# Fitting a nanobody to a heme-binding protein

How can one binder suit a surface where greasy side chains, charged groups and exposed backbone lie side by side? Covering hydrocarbon is generally favorable, but burying a polar group has a cost unless a new partner replaces its water. A site made of helices and loops on a heme-binding protein from Sphingomonadaceae poses this problem. All structures and binding effects here come from computation rather than experiment.

Target: MRLWSKALLGTILAMAADGATAQSPTPLPRNTTPPSPQNMPGDYFDIPQSAQLKVPLGPPASGRNSAPLSPPAPSISQKLAGLAAQTALASCAADGYAITVAVSDADGRIKAALAADGTRDNGLYMAMHKTLTVVGFHMSTLQLREKIEQDPSVLQQVKPNMSLLPGGMPIWKQGVLVGAIATSGASAYVEEKCAADGIASIIGQL

Starting nanobody: DVQLVESGGGLVQPGGSLRLSCAASESISNIFIMAWYRQGPGEQRELVAVILISGKLNYADSVKGRFTISRDNAKNMVYLLMSNLRPEDTAVYYCNRDLTGPWGQGTQVTVSS

Predicted starting complex, target first:
């Protein structure tokens, strides 16, 4: 497992997913009982502020004076996030899997989310939590699992709403993290492949 | 779905011991991480102890040397043996898989003189 993920074996993802492991496929996350209404922080609705969508409350401002954004950090565009999400969904559909895809920027803000027809009812939740992990650790969820196996103290850095389930992958531009893509609704290997196909579809335009 | 049911909590004096149990409804033998969390009054849920599928262990500094996590894959059980309990160990304790939902009801541990 570790040897092929660290070896210079020439896999398609060897350099982009340094340290990636070929874990045996894990069971897909099952639909769970909804969070208790009583004091279940860190569940479905406790998304870190950096990962929440910034949606203005109240009427949209007229087009006269939208405040200029700060100079941008490198970040995936909405257009490329949408294309990556569509490609990942289509790649998994071609293999017979109905998945949910989430793509975030480098701060964990969702830029695109798609759910195939027939997906599981918690798929978007799971995909979004995988992107939070990727942004927080700058590595795929599978790479993080291998790092934890080597040094379990890394678990002290895992925050609420971060998922350790496979299927989340970083999006790099010239060595800088510009986003994350995650898939949910298939086996671990398939989810990672679909996410990788999404990245591959946009890599030339980053 | 794997359902996790915590039990074994209770009222105990400082310096005392308790063993918490977590019964899983399905096999845990292929689960990457089994863990215990706790949440004290008004506090965030805190990771206390983990046991990986490999058998490797990790503990929060506040409980190291006093708590022991173990898993029995044949019985689908996870245990937390707590010794030398202190008032600051008072919390609801939760069993968890893979550090993500779902969460069980938890079991209350109260340490008071």
């Amino acid at each position: 497992m570790r040897l092929w993920s660290k070896a210079l074996l020439g896999t398609i993802l060897a350099m982009a997913a340094d340290g990636a492991t070929a874990q045996s496929p894990t069971p897909l996350p099952r639909n769970t009982t909804p969070p208790s209404p009583q004091n279940m922080p860190g569940d479905y609705f406790d998304i870190p502020q950096s990962a929440q969508l910034k949606v203005p409350l109240g009427p949209p401002a007229s087009g006269r004076n939208s405040a200029p954004l700060s100079p941008p950090a490198p970040s995936i565009s909405q257009k490329l996030a949408g294309l990556a999400a569509q490609t990942a969904l289509a790649s998994c559909a071609a293999d017979g899997y109905a998945i949910t895809v989430a793509v975030s920027d480098a701060d964990g803000r969702i830029k695109a989310a798609l759910a195939a027809d027939g997906t599981r009812d918690n798929g978007l939740y799971m995909a979004m939590h995988k992107t939070l992990t990727v942004v927080g650790f700058h590595m795929s969820t599978l790479q993080l699992r291998e790092k934890i196996e080597q040094d379990p103290s890394v678990l002290q850095q895992v925050k609420p709403n971060m998922s350790l389930l496979p299927g989340g992958m970083p999006i790099w531009k010239q060595g800088v993290l510009v986003g994350a893509i995650a898939t949910s609704g298939a086996s671990a290997y398939v989810e990672e492949k679909c996410a990788a196909d999404g990245i591959a579809s946009i890599i030339g335009q980053l | 779905d794997v359902q996790l049911v915590e039990s074994g909590g209770g009222l105990v004096q400082p310096g005392g011991s308790l063993r918490l149990s977590c019964a899983a409804s399905e096999s845990i033998s292929n689960i990457f991480i089994m863990a215990w969390y706790r949440q004290g009054p008004g506090e965030q849920r805190e990771l206390v102890a983990v046991i990986l599928i490999s058998g490797k262990l990790n503990y929060a500094d506040s409980v190291k040397g006093r708590f022991t996590i173990s898993r029995d894959n044949a019985k689908n059980m996870v245990y937390l043996l707590m010794s030398n309990l202190r008032p600051e160990d008072t919390a609801v304790y939760y069993c968890n898989r893979d550090l993500t939902g779902p969460w069980g009801q938890g079991t209350q541990v109260t340490v008071s003189s």

Numbering is sequential along each chain and follows no antibody scheme. Each candidate changes the binder and is compared with the template, the best design so far.

## CDR2 against the helical patch

Binder L52, in CDR2, rests against target I148, E149 and P152. What does L52F do?

Result: It is expected to hurt, so leucine stays. The candidate cannot be placed reliably on the target. A rigid ring may fit poorly here, but there are no dependable contacts to confirm that.

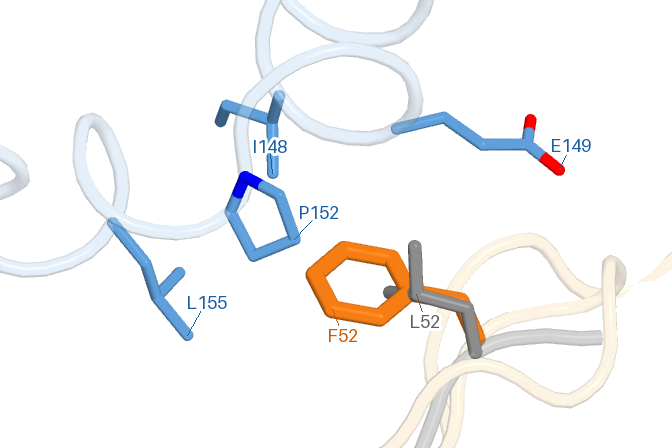
L52F is shown with target I148, E149, P152 and L155, with the old side chain gray, the new one orange and target residues blue. Throughout, dashed lines are the polar contacts of just the one model drawn; the text goes by what most predictions agree on, which may be fewer bonds.

Nearby in CDR2, binder V50 leans on target L155. How does V50L fare?

Result: This change is also expected to hurt, and valine stays. Again no trustworthy pose emerges, so crowding by the longer side chain is only a guess.

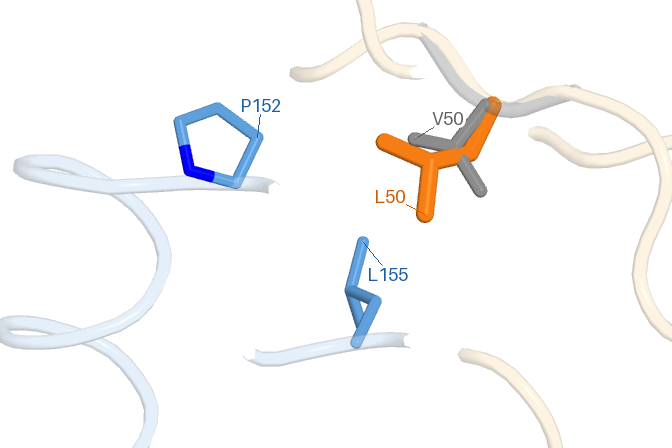
V50L is laid onto the earlier design's pose beside target P152 and L155.

Binder N58, also in CDR2, touches target P152 and hydrogen-bonds to Q156. What follows from N58Y?

Result: It is expected to help, and the candidate becomes the template. Tyrosine lies across target P152, S153, L155 and Q156. As the pose shifts, binder W103 reaches target P41, while binder I33 and L52 loosen from target L155 and P152, respectively. Broad coverage of the helix by the ring probably outweighs the lost hydrogen bond.

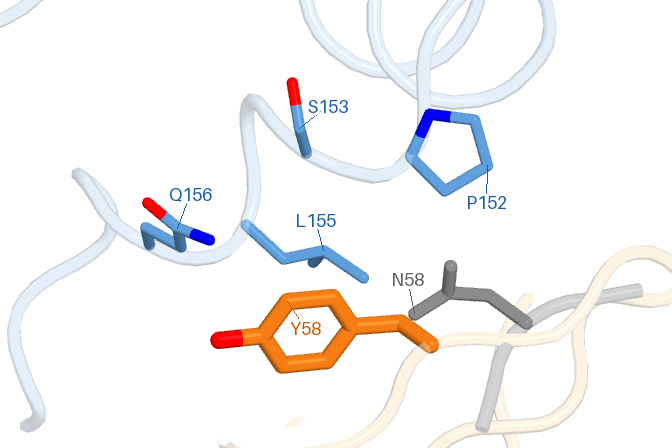
N58Y is shown with target P152, S153, L155 and Q156.

## CDR3 and its neighboring loops

Binder Y58 now covers that helix, while D98 in CDR3 forms a salt bridge with target R145 and touches L165. What happens with Y58W and D98S together?

Result: Little difference is expected, and the template stands. W58 keeps the helix contacts except target S153, and S98 keeps L165 but loses the salt bridge. In a shifted pose, binder D1 pairs with target R120, binder T100 meets target H129, and binder W103 leaves target M40 and P41. Gains and losses may cancel.

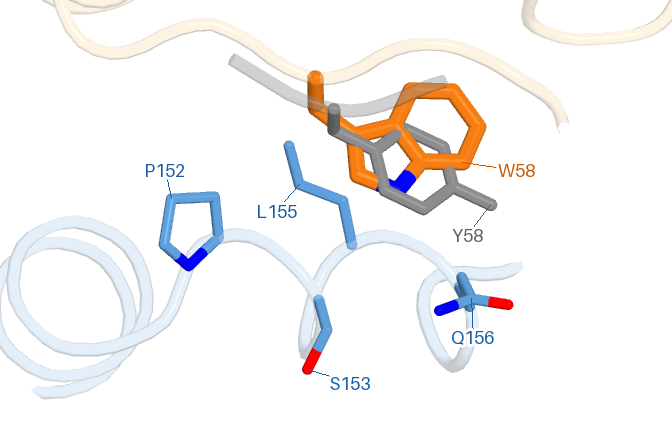
Y58W is shown with target P152, S153, L155 and Q156.

Binder F32, in CDR1, lies against target R145 and I148, and binder T100, in CDR3, against target S163. How does F32S with T100I compare?

Result: The pair is expected to be about neutral and is not kept. S32 has no stable partner, whereas I100 meets target Y125, H129 and N161. The pose shifts, letting the backbones of binder I31 and I53 hydrogen-bond to target R145 and E149, respectively. These gains may offset the missing ring, so F32 is not necessarily dispensable.

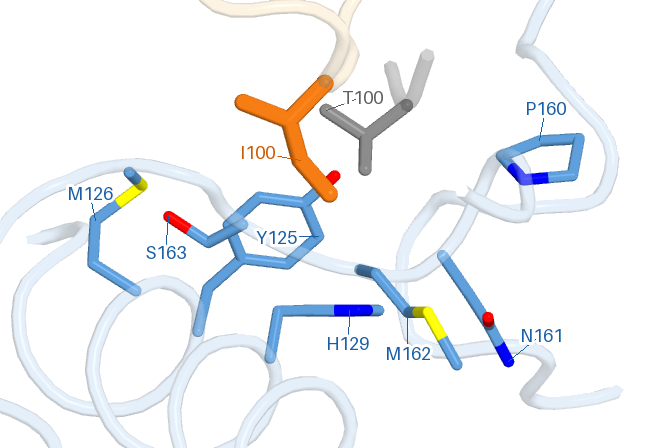
T100I is shown with target Y125, M126, H129 and P160 through S163.

Binder F32 and D98 both engage target R145, and also touch I148 and L165, respectively. What about F32I with D98Y?

Result: This is expected to hurt greatly, and both changes are dropped. No reliable pose is found. Since serine seems tolerated at 98, tyrosine's bulk is a plausible cause, but its effect cannot be separated from that of F32I.

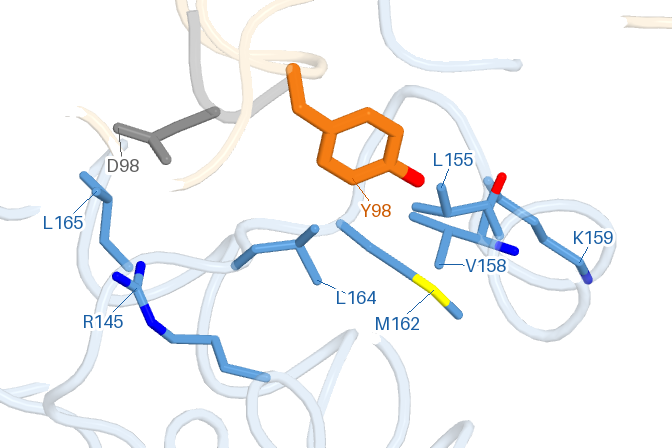
D98Y is laid onto the earlier design's pose near target residues including R145, L164 and L165.

## Around the target's helices

Binder L57, in CDR2, only grazes target P152. What does L57Y do?

Result: The change is expected to hurt, so leucine remains. Tyrosine still only grazes P152, and the pose shifts so that binder Y58 loses target L155. The ring apparently disturbs a useful neighbor while adding little itself.

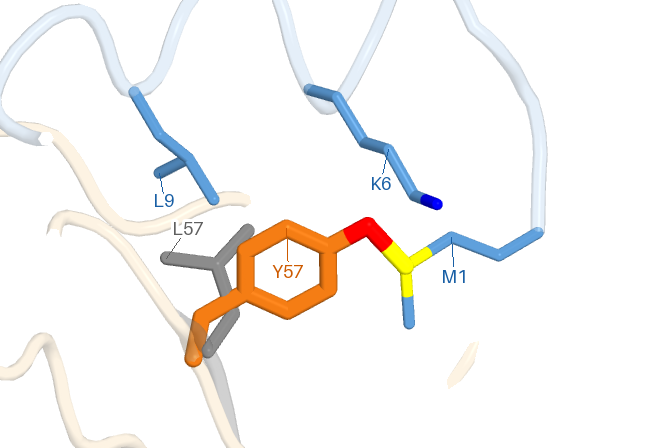
L57Y is shown with target M1, K6 and L9, with the old binder laid onto the new pose.

Binder Y58 spans target P152, S153, L155 and Q156. What happens when Y58F removes its hydroxyl?

Result: Predicted binding is essentially unchanged, and tyrosine stays. Despite a shift in pose, phenylalanine retains all those partners but L155. With tryptophan also tolerated in a paired change, the aromatic ring seems to matter more than the hydroxyl.

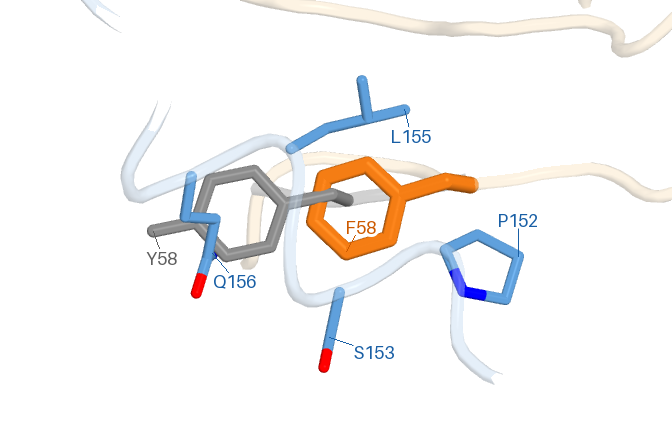
Y58F is shown with target P152, S153, L155 and Q156.

Binder I33, in CDR1, only brushes target L155 and L164. How does I33Y fare?

Result: It is expected to help, and Y33 joins Y58 in the template. The binder adopts a different pose, with the new ring pressed against both leucines. Tyrosine probably reaches hydrophobic surface that isoleucine is too short to cover, though the new pose may also contribute.

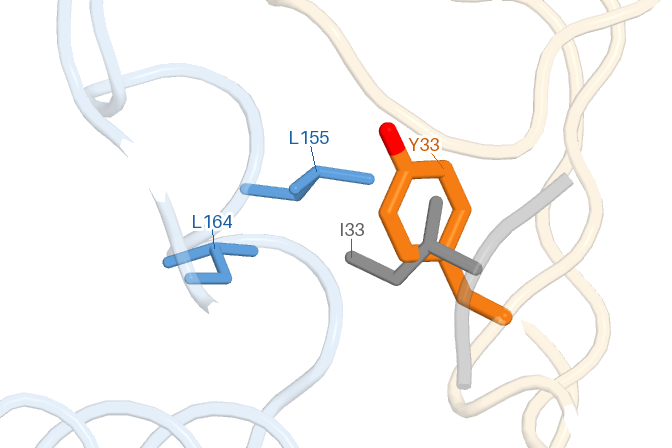
I33Y is shown with target L155 and L164.

Binder S54, in CDR2, hydrogen-bonds to target E149. What follows from S54V?

Result: Valine is expected to hurt, and serine is retained. V54 only skims E149. In the shifted pose, binder F32 gains target E149, and binder L99 trades target V158 for M126. The likely cost is replacing a carboxylate's hydrogen-bond donor with hydrocarbon.

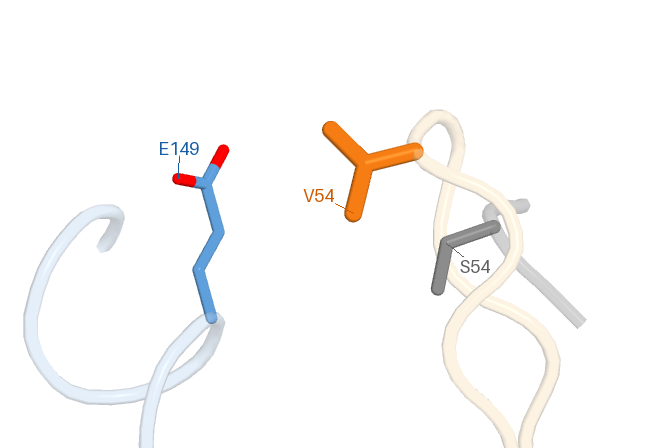
S54V is shown with target E149.

## CDR3 along the target's loop

In CDR3, binder L99 touches target V158, while binder T100 meets target H129, N161, M162 and S163. What do L99N and T100V do together?

Result: They are expected to help greatly, and both enter the template. In a different pose, N99 contacts target V158 and L164 and hydrogen-bonds to the backbone of K159 and M162. V100 keeps threonine's partners and adds target Y125 and M126.

Asparagine's amide can both donate and accept hydrogen bonds, which plausibly suits exposed loop backbone. Valine has threonine's shape without its hydroxyl, which may suit the aromatic and methionine side chains. Neither change is tested alone, so the credit belongs to the pair.

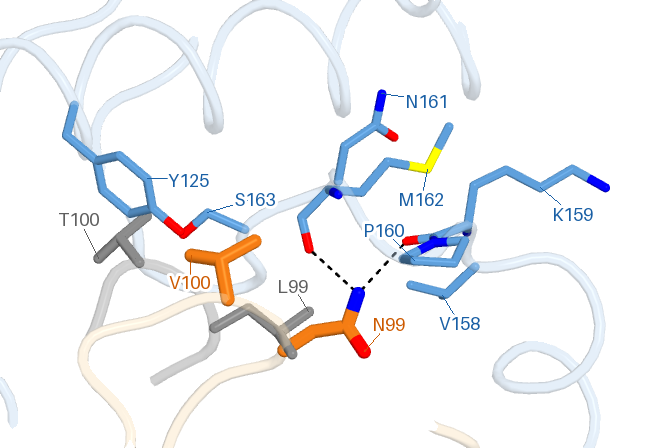
T100V and L99N are shown with target Y125 and V158 through S163, with the old binder laid onto the new pose.

Binder D98 now touches target S163 and L165 and hydrogen-bonds to S163 and the L164 backbone. What does D98S do alone?

Result: No real difference is expected, and aspartate stays. S98 keeps target L165 and bonds to the L164 backbone through its own backbone, while binder N99 loses target V158. The negative charge therefore appears unnecessary.

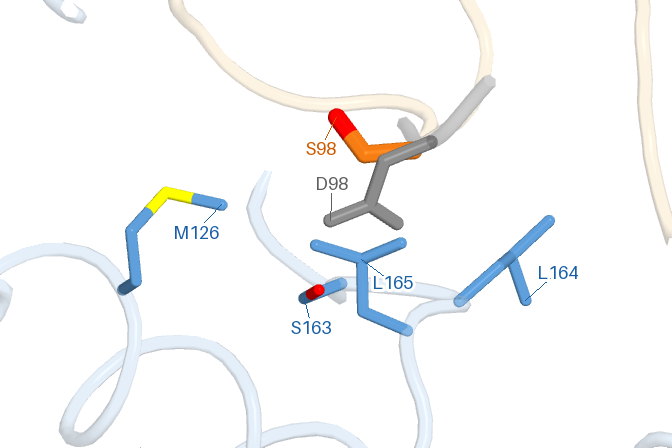
D98S is shown with target M126, S163, L164 and L165.

## Across helix and loop

Binder K56, in CDR2, lies along target E149 and P152 and hydrogen-bonds to the E149 backbone. Binder N99 touches target V158 and L164 and bonds to the loop backbone. How does K56L with N99F compare?

Result: The pair is expected to hurt severely and is discarded. L56 still touches target E149 and P152, and F99 meets target L155, V158 and L164, but the hydrogen bonds from both positions vanish. The pose shifts, adding a bond from binder Y58 to target Q156. Greasy contact probably cannot replace the lost backbone bonds, although the blame cannot be assigned to one change.

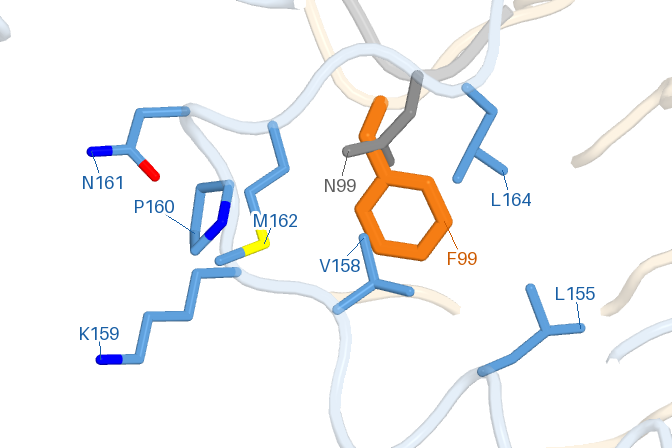
N99F is shown with target L155, V158 through M162, and L164.

Binder V50 rests on target L155, and binder K56 engages target E149 and P152. What about V50A with K56R?

Result: The expected effect is about neutral, leaving the template as it is. A50 scarcely reaches L155, R56 keeps both partners without the backbone bond, and binder F32 loses target E149. Lysine's hydrogen bond thus seems expendable, which hints that N99F is the costlier half of the previous pair.

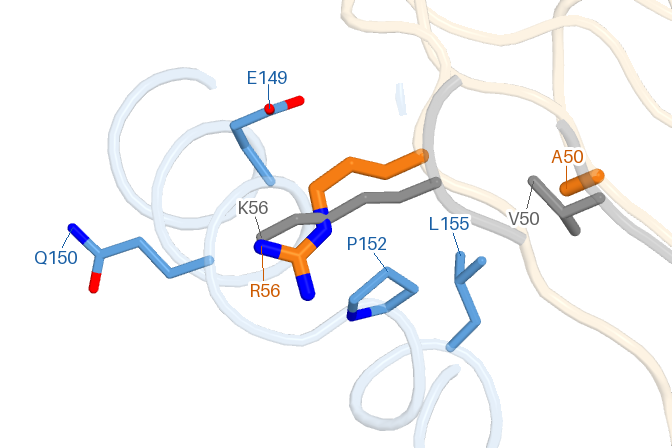
K56R and V50A are shown with target E149, Q150, P152 and L155.

In CDR3, binder R97 lightly touches target L165, and the backbone of binder G101 hydrogen-bonds to target Y125. What follows from R97F with G101F?

Result: Together they are expected to hurt greatly, and neither is kept. F97 finds no lasting partner, while F101 lies against target Y125 and H129 without the hydrogen bond. The pose shifts and some contacts form, but binder F32, K56 and Y58 lose target E149, P152 and L155, respectively. Added bulk or lost glycine flexibility may unseat CDR3, though either change could be responsible.

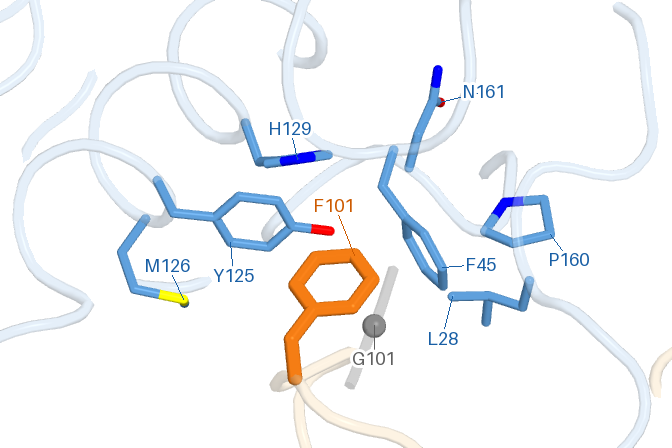
G101F is shown with target residues including Y125, M126 and H129.

## The whole interface

The best design carries I33Y, N58Y, L99N and T100V. It is predicted to bind far better than the starting nanobody, and its interface is modelled with confidence.

Final nanobody: DVQLVESGGGLVQPGGSLRLSCAASESISNIFYMAWYRQGPGEQRELVAVILISGKLYYADSVKGRFTISRDNAKNMVYLLMSNLRPEDTAVYYCNRDNVGPWGQGTQVTVSS

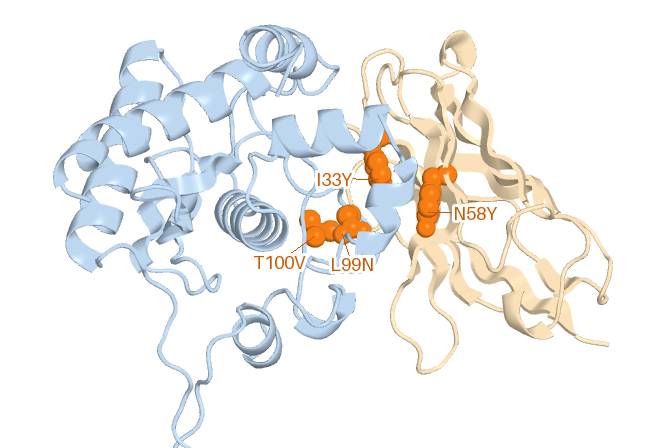
The final complex is shown with the target pale blue, the binder pale orange and side chains that differ from the start as orange spheres.

The predictions favor aromatic rings at binder position 58, across the target helix from P152 to Q156, and at 33, against target L155 and L164. In CDR3 they favor asparagine at 99, bonding to the target's loop backbone, paired with a compact hydrophobic valine at 100 beside target Y125 and M126. Binder F32 and L52 cover target I148, and S54 offers target E149 a small hydrogen-bond donor. Binder position 98 accepts aspartate or serine.

The predictions disfavor the larger side chains tried at binder positions 50, 52 and 57, and valine at 54. The largest expected losses all come from paired changes that put aromatic rings into CDR3. This target appears to want broad rings over its helical and leucine patch, and compact side chains with well-placed polar groups along its loop.